# Side-chain replacements in a nanobody against an Oscillospiraceae peptidase-domain protein

The target was a protein from Oscillospiraceae containing a peptidase S24/S26A/S26B/S26C domain, and the sequence used may cover just one domain. The binder was a 118-residue nanobody, numbered here sequentially along its chain.

Target sequence: MSEKVSLNDMAPVIRDALDNHGEVSFVSAGRSMLPLIRDRKDTITLVKPKKAIKPGDIVFYQRDNGQFVLHRVMFINSGAFVMRGDNQWDNEYNIRSDQIIGVLKSFERDGKVHNVTDSDYLMYVKFLSVIRFIRKTYYGFKSKVYKFVKYLVKR

Starting nanobody: EVQLQASGGGLVQPGGSLRLSCAASGISLAGGTMSWYRQAPGKQREVVATILGKDIEHYQDSVEGRFTISRDMAKNTVYLQMNSLKPEDTAVYFCNAFGFVDLKTHYWGQGTQVTVSS

Predicted structure:
């Protein structure tokens, strides 16, 4: 069977649902937002963007190849969005505002709803930044210890 | 393994009704997107009706008011009730599941032929 039907067919459907119902909920797919949102376990709730999207927001968007993605806004550069999943190391550049379909409002895991305004969620976001700094410092220190041990062994 | 089994097509007169069924296995119908698509001879496959999440229904303009998508969670089955059928509705109808494994993969059922002859 021909696969001429693209993922683009779903974008208008999702946009209309957000326009008509204010929000859409579905089970998350993919591992890119681990550990926060689990693949095929947790339910996400999206809303239409009502105010300017800012760094730290989690957005649902469509790449030019038709793939749908749920990632965090890292920063905005000259009107284009830079995205990254919480479980990823590499940034995705040049995402346009017209590619953004919705913004994460909440997610449900283990029977509990977590809003992106909750203090524990905001703490998670802060820890994510701190963990990266700590990992950078740790690897720098580990490298210095390794060089020193190697120097001693040559003696 | 995800499998979708579509059925219920047939030959019907204009103004008639049919009910298509799509039984799913290997996935739960909760939380994802289930759709009916159709492909007429010489045309591209197009989305006709969709259920998003729990209760949100979306229809192509040409079928709104005539077609109703629904699902039965106990039977893990999606339906398309087609009323007031027109010759233009003649096509092979396919059910589709999206968003259950990743945001890229579509699962397709076998097509079921609907023919509306005047």
């Amino acid at each position: 069977m021909s696969e001429k039907v693209s993922l683009n067919d779903m974008a208008p459907v999702i946009r209309d649902a957000l326009d008509n119902h204010g929000e859409v909920s579905f089970v998350s797919a993919g591992r890119s937002m681990l550990p926060l949102i689990r693949d095929r376990k947790d339910t996400i709730t999206l809303v239409k963007p009502k105010k300017a999207i800012k760094p730290g927001d989690i957005v649902f968007y469509q790449r030019d190849n038709g793939q749908f993605v749920l990632h965090r806004v890292m920063f905005i550069n000259s009107g284009a969005f830079v995205m990254r999943g919480d479980n990823q190391w590499d940034n995705e550049y040049n995402i346009r505002s017209d590619q953004i379909i919705g913004v994460l409002k909440s997610f449900e895991r283990d029977g509990k709803v977590h809003n992106v305004t909750d203090s524990d969620y905001l703490m998670y976001v802060k820890f994510l930044s701190v963990i990266r700094f700590i990992r950078k410092t740790y690897y720098g220190f580990k490298s210095k210890v390794y060089k020193f041990v190697k120097y001693l062994v040559k003696r | 393994e995800v499998q979708l089994q579509a059925s219920g097509g047939g030959l019907v007169q204009p103004g008639g009704s049919l009910r298509l069924s799509c039984a799913a296995s290997g996935i739960s119908l909760a939380g994802g997107t289930m759709s009916w698509y159709r492909q007429a001879p010489g045309k591209q496959r197009e989305v006709v009706a969709t259920i998003l999440g729990k209760d949100i229904e979306h229809y192509q303009d040409s079928v709104e008011g005539r077609f109703t998508i629904s699902r039965d969670m106990a039977k893990n089955t999606v339906y398309l009730q087609m009323n007031s059928l027109k010759p233009e509705d003649t096509a092979v109808y396919f059910c589709n599941a999206f968003g259950f494994v990743d945001l890229k993969t579509h699962y397709w059922g076998q097509g079921t032929q609907v023919t509306v002859s005047s």

The site combined a helical stretch near the target's N terminus, including M10, V13, I14, D16 and H21, with strand residues such as V24, F26 and F68. Much of it was hydrophobic, with polar groups alongside. In the starting design, the nanobody's CDR2 lay against the helical stretch, CDR3 reached target F68, and framework residues covered target V5.

Each variant was built on the current lead and compared with it. All structures and binding effects described here were predicted by computation, and none was measured.

## H58N

Replacing H58 in CDR2 with asparagine reduced predicted binding. The histidine had rested against target V13 and D16 and hydrogen-bonded to D16. The shorter asparagine may have been unable to maintain those contacts, but the variant could not be placed reliably on the target. The starting design remained the lead.

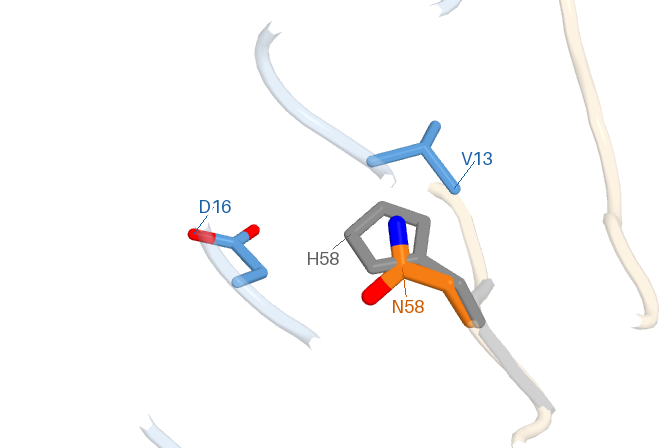
H58N overlaid on the earlier pose near target V13 and D16, with the old side chain gray, the new one orange and target residues blue. In every panel, a dashed line is a polar contact in that particular model; the text goes by what most predictions agree on, which may be fewer bonds.

## G99R

With G99R in CDR3, the variant was superior by the score and became the current lead. The glycine had only grazed target A29, and the arginine found no consistent partner, so direct contacts did not explain the gain. The pose shifted, however, perhaps because losing a flexible glycine altered the loop's preferred shape.

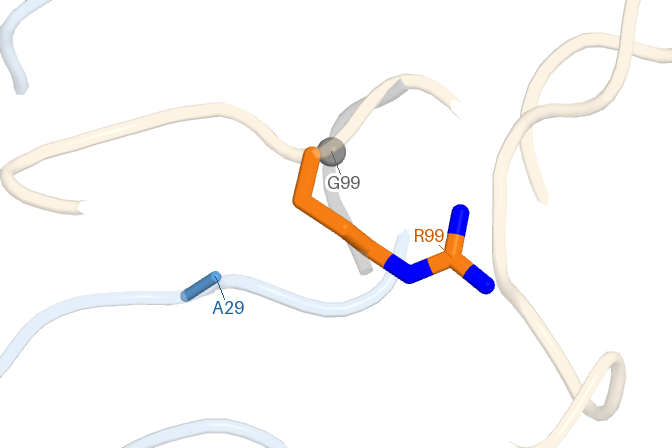
G99R beside target A29.

## I56E

The CDR2 replacement I56E was inferior by the score and was dropped. Isoleucine had leaned on target H21 and V24, while the glutamate variant had no dependable pose. A carboxylate was probably a poor substitute on that partly nonpolar surface, particularly with the target's acidic E23 nearby.

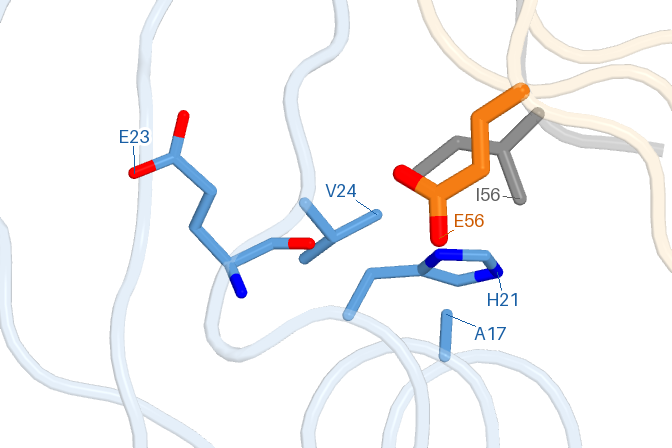
I56E near target H21, E23 and V24.

## L52G

Predicted binding was greatly reduced by L52G, also in CDR2, and the lead kept its leucine. That side chain had nestled against target I14 and V24, linking a helix to a strand. Glycine presumably left this hydrophobic spot empty, and the model no longer settled on a binding arrangement.

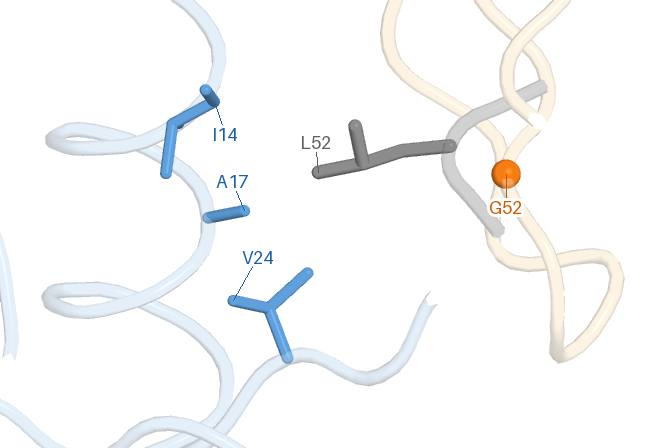
L52G overlaid on the earlier pose near target I14, A17 and V24.

## A30L and L52E

Combining A30L in CDR1 with L52E gave a far inferior score, and neither was kept. Binder A30 had made only marginal contact with target V27, whereas L52 had sat against I14 and V24. The new pose was uncertain. Burying a charge among those hydrophobic residues was the likelier problem, although the two replacements were not separated.

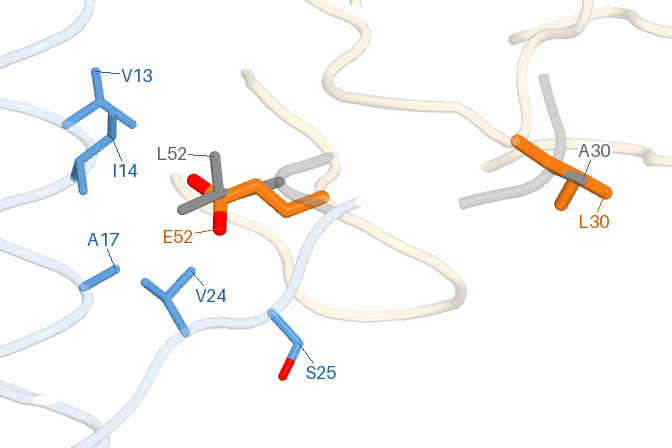
L52E and A30L overlaid on the earlier pose, with target V13, I14 and V24.

## L52Y

The L52Y variant was far inferior by the score and was set aside. Leucine's contacts with target I14 and V24 gave way to a complex that could not be modelled with confidence. Tyrosine brought both a larger ring and a hydroxyl group, either of which might have been hard to accommodate.

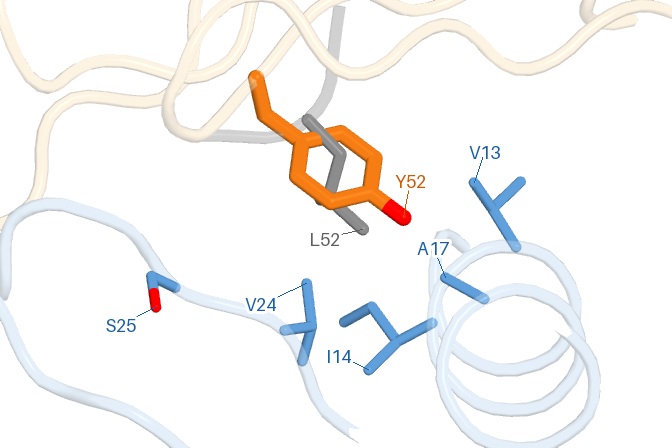
L52Y overlaid on the earlier pose near target I14, A17 and V24.

## F98G and L103F

When F98G and L103F were made together in CDR3, predicted binding was sharply reduced, so the lead stood. Binder F98 had pressed against target M10 and F68, while L103 had no regular partner in the current lead. No reliable pose emerged. Removing the ring at 98 plausibly cost important hydrophobic contact, though the added bulk at 103 could also have interfered.

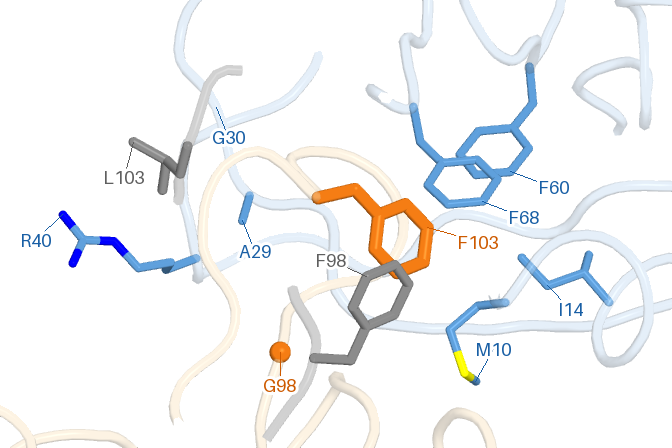
F98G and L103F overlaid on the earlier pose, with target M10, A29 and F68.

## D102N

D102N in CDR3 left predicted binding essentially unchanged and was not adopted. Aspartate and asparagine both merely brushed target Q67, suggesting that the charge mattered little at this peripheral position.

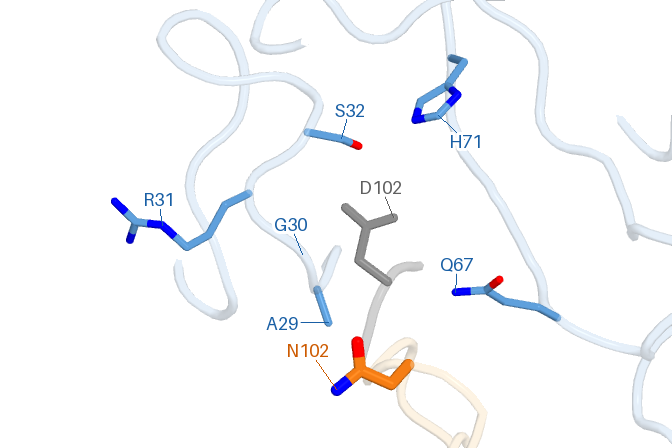
D102N near target Q67.

## L52F

Predicted binding was improved by L52F, and this variant took over as the current lead. Phenylalanine retained leucine's contacts with target I14 and V24 and added A17. Nearby, binder G53 gained a backbone-to-backbone hydrogen bond with target S25, and binder K54 came to rest on S25 and hydrogen-bond to T45. Binder H58 lost contact with target V13.

The ring seemed to fill the space between helix and strand better than leucine. Since tyrosine had fared so poorly in the same background, its hydroxyl now looked like the obstacle, probably through crowding or the burial of an unpaired polar group.

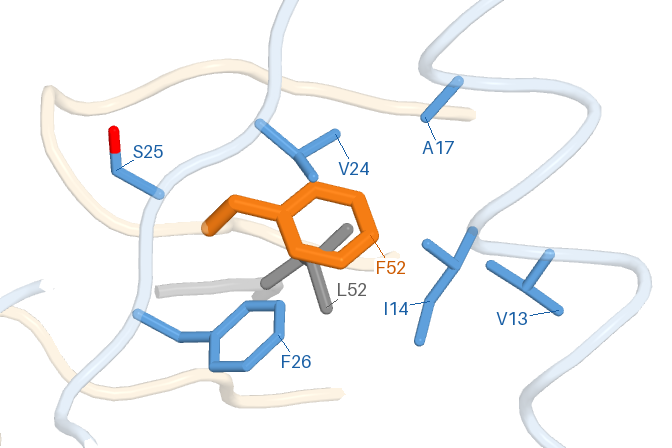
L52F among target I14, A17, V24 and S25.

## A30Q and S35D

The CDR1 pair A30Q and S35D proved far inferior by the score and was discarded. Binder A30 had lain at the edge of target V27, and S35 at the edge of M10. Such faint contacts did not explain why the pose became unreliable. A charge beside the methionine may have been costly, but neither replacement was tested alone.

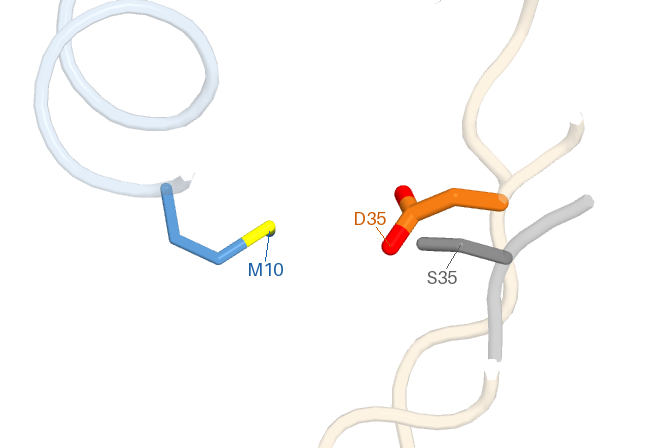
S35D beside target M10.

## H58N again

Made on the lead carrying R99 and F52, H58N improved predicted binding and was carried forward. By then the histidine lay against target D16 and A17 without its original hydrogen bond. Asparagine formed hydrogen bonds with target D16, N20 and H21 and also sat close against A17 and H21.

An amide can both donate and accept hydrogen bonds, which suited this polar cluster. The same replacement had reduced predicted binding in the starting design, so the intervening changes had probably brought position 58 within reach of new partners.

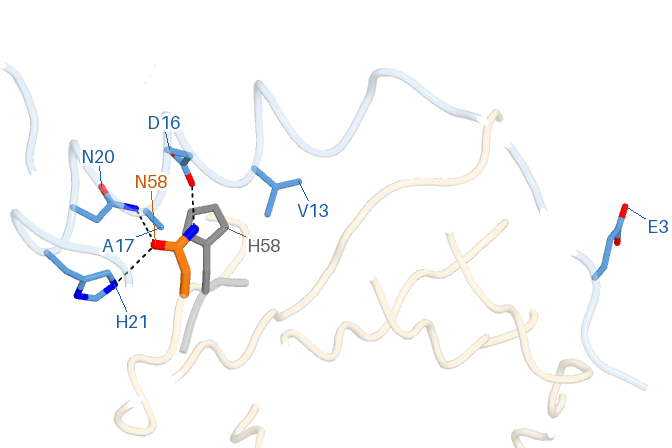
H58N near target D16, A17, N20 and H21.

## G31T and G53A

Together, G31T in CDR1 and G53A in CDR2 were superior by the score, and both entered the lead. Threonine, like the glycine before it, only skimmed target V27. Alanine preserved the backbone hydrogen bond with target S25 and added close contact with S25 and F26.

Binder F52 and F98 also reached target F26, and binder K54 traded its hydrogen bond to target T45 for a salt bridge with E108. The alanine's methyl group may have tightened the fit along the strand, but the gain could be credited only to the pair.

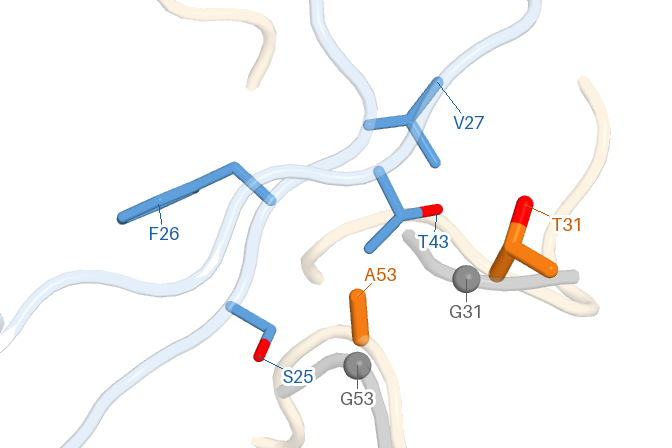
G53A and G31T with target S25, F26 and V27.

## F52N and R99K

A variant with F52N and R99K had greatly reduced predicted binding and went no further. Binder F52 had been contacting target I14, A17, V24 and F26, while R99 had no steady partner. The variant's placement was uncertain. Lysine conserved the charge at 99, so suspicion fell mainly on the small polar side chain at 52, although it was not isolated.

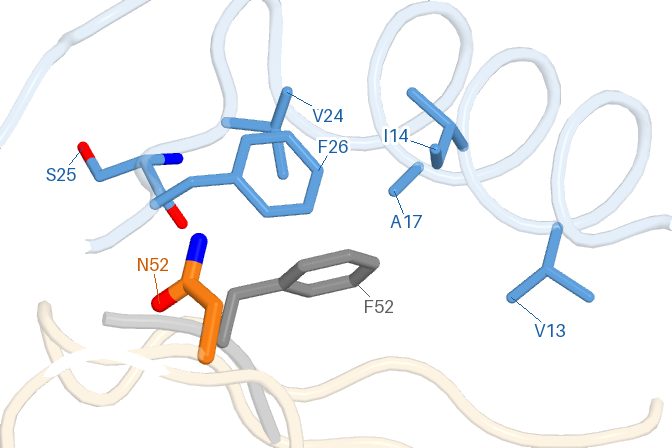
F52N overlaid on the earlier pose among target I14, A17, V24 and F26.

## I56L and V101G

I56L in CDR2 with V101G in CDR3 yielded a superior score and a new lead. Leucine kept isoleucine's contacts with target H21 and V24 but not E23. Valine had rested on target A29, whereas glycine only lightly met A29 and F68. Binder T31 settled onto target V27, and binder H106 left target N8.

These contacts offered no clear explanation. Leucine's different branching or extra freedom in CDR3 might have helped, and the pairing left that open.

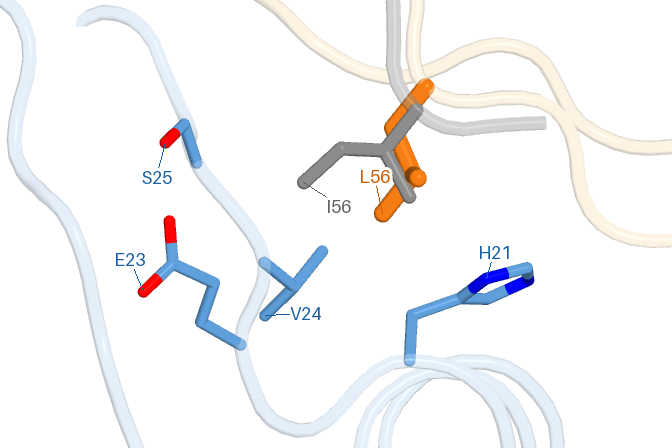
I56L near target H21, E23 and V24.

## K54R

Predicted binding was about the same with K54R in CDR2, so lysine stayed. Both side chains lay along target S25 and formed a salt bridge with E108. Arginine also reached target T43, to no evident benefit. Either long, positively charged residue appeared to serve.

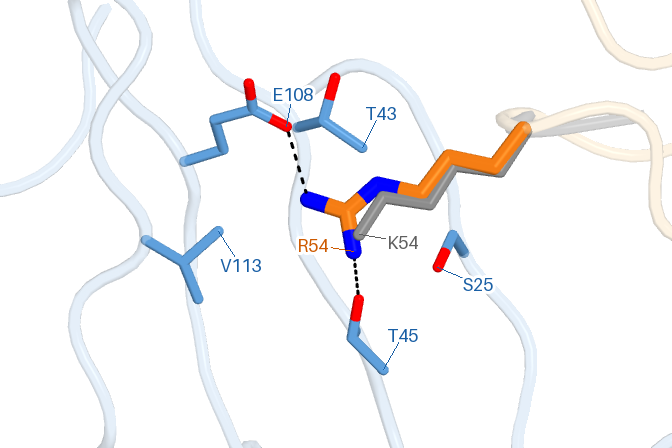
K54R near target S25, T43 and E108.

## E57Y and N58D

The neighboring replacements E57Y and N58D reduced predicted binding and were not retained. Binder position 57 kept its backbone hydrogen bond to target H21. Aspartate at 58 still hydrogen-bonded to target N20 and H21, but asparagine's bond to D16 was replaced by two negative charges close together. That repulsion was the likeliest cause, though the tyrosine may have contributed. A new hydrogen bond from binder H106 to the backbone of target N8 did not make up the difference.

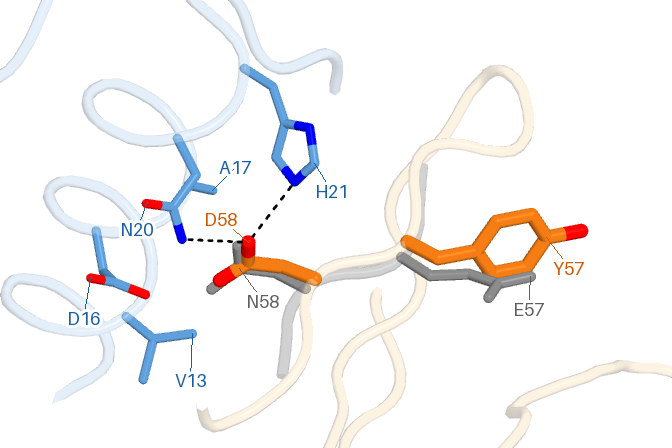
N58D and E57Y with target D16, N20 and H21.

## N58Y and F98L

With N58Y and F98L, the design was far inferior by the score, and the lead was unchanged. Tyrosine lay against target V13 and D16 without any of asparagine's hydrogen bonds. Leucine at 98 held on to target M10 but lost I14, F26 and F68.

The surrounding interface rearranged too. Binder F52 exchanged target A17 and F26 for V13, and binder T50 lost V13. Binder F100 gained contact with target I14 and a backbone hydrogen bond with A29. Both a polar network and a hydrophobic cluster had been disturbed, so either replacement could have driven the decline.

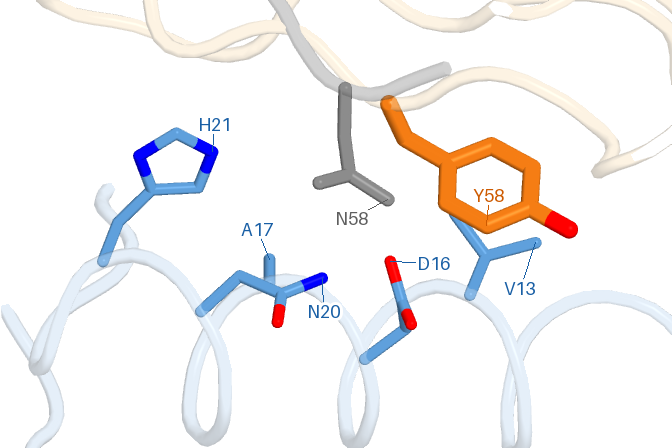
N58Y near target V13, D16, N20 and H21.

## F100I and L103G

Predicted binding was reduced by the CDR3 pair F100I and L103G, and neither was kept. Binder F100 had reached target F26, S28, I44, F60, F68 and L70, while isoleucine met only F26, A29 and F60. Position 103 had no lasting contact before or after, which pointed toward the lost ring, though glycine could have affected the loop.

Elsewhere, binder T31 left target V27 and binder H106 regained target N8. An unfavorable approach between binder R99 and target R40 disappeared, but that was evidently not enough to compensate.

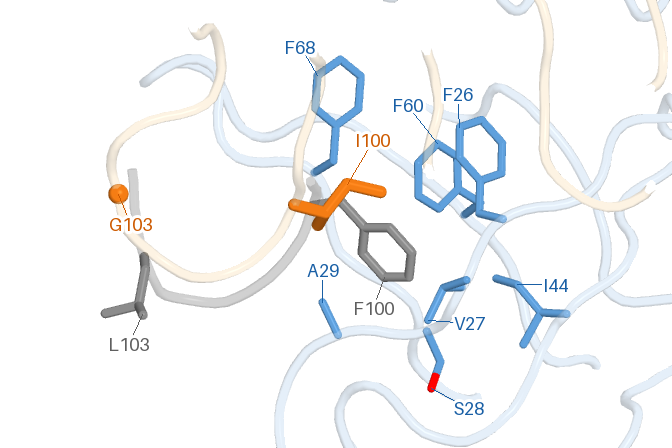
F100I and L103G with target F26, I44, F60 and F68.

## The final design

The best design overall was the lead produced by I56L and V101G. It carried G31T, L52F, G53A, I56L, H58N, G99R and V101G, was far superior to the start by the score, and had a confidently predicted interface.

Final nanobody: EVQLQASGGGLVQPGGSLRLSCAASGISLATGTMSWYRQAPGKQREVVATIFAKDLENYQDSVEGRFTISRDMAKNTVYLQMNSLKPEDTAVYFCNAFRFGDLKTHYWGQGTQVTVSS

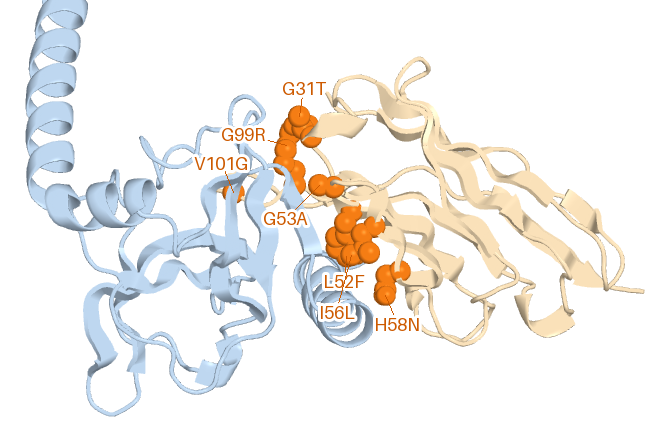
The final complex, with the target pale blue, the binder pale orange and side chains that differ from the start shown as orange spheres.

## What this target wants from a binder

The predictions favored a hydrophobic center built from three binder phenylalanines around target F26. F52 also covered target A17 and V24, F98 reached M10, I14 and F68, and F100 extended to I44, F60, F68 and L70. The evidence was firmest at 52, where phenylalanine outperformed leucine, and both did far better than glycine or tyrosine. Support for the rings at 98 and 100 came from paired replacements.

Around that center, the predictions favored a small residue at binder position 53, whose backbone bonded to target S25, and lysine or arginine at 54 facing target E108. Position 56 suited an aliphatic side chain against target H21 and V24. Asparagine at 58 matched target D16, N20 and H21, but was preferred only after other changes were in place. Arginine at 99 was favored over glycine for reasons the contacts left unclear, while 102 accepted aspartate or asparagine.

The changes to avoid, according to the predictions, were shrinking the central rings, putting polar groups at 52, and placing acidic side chains at 56 or, probably, at 58 beside target D16.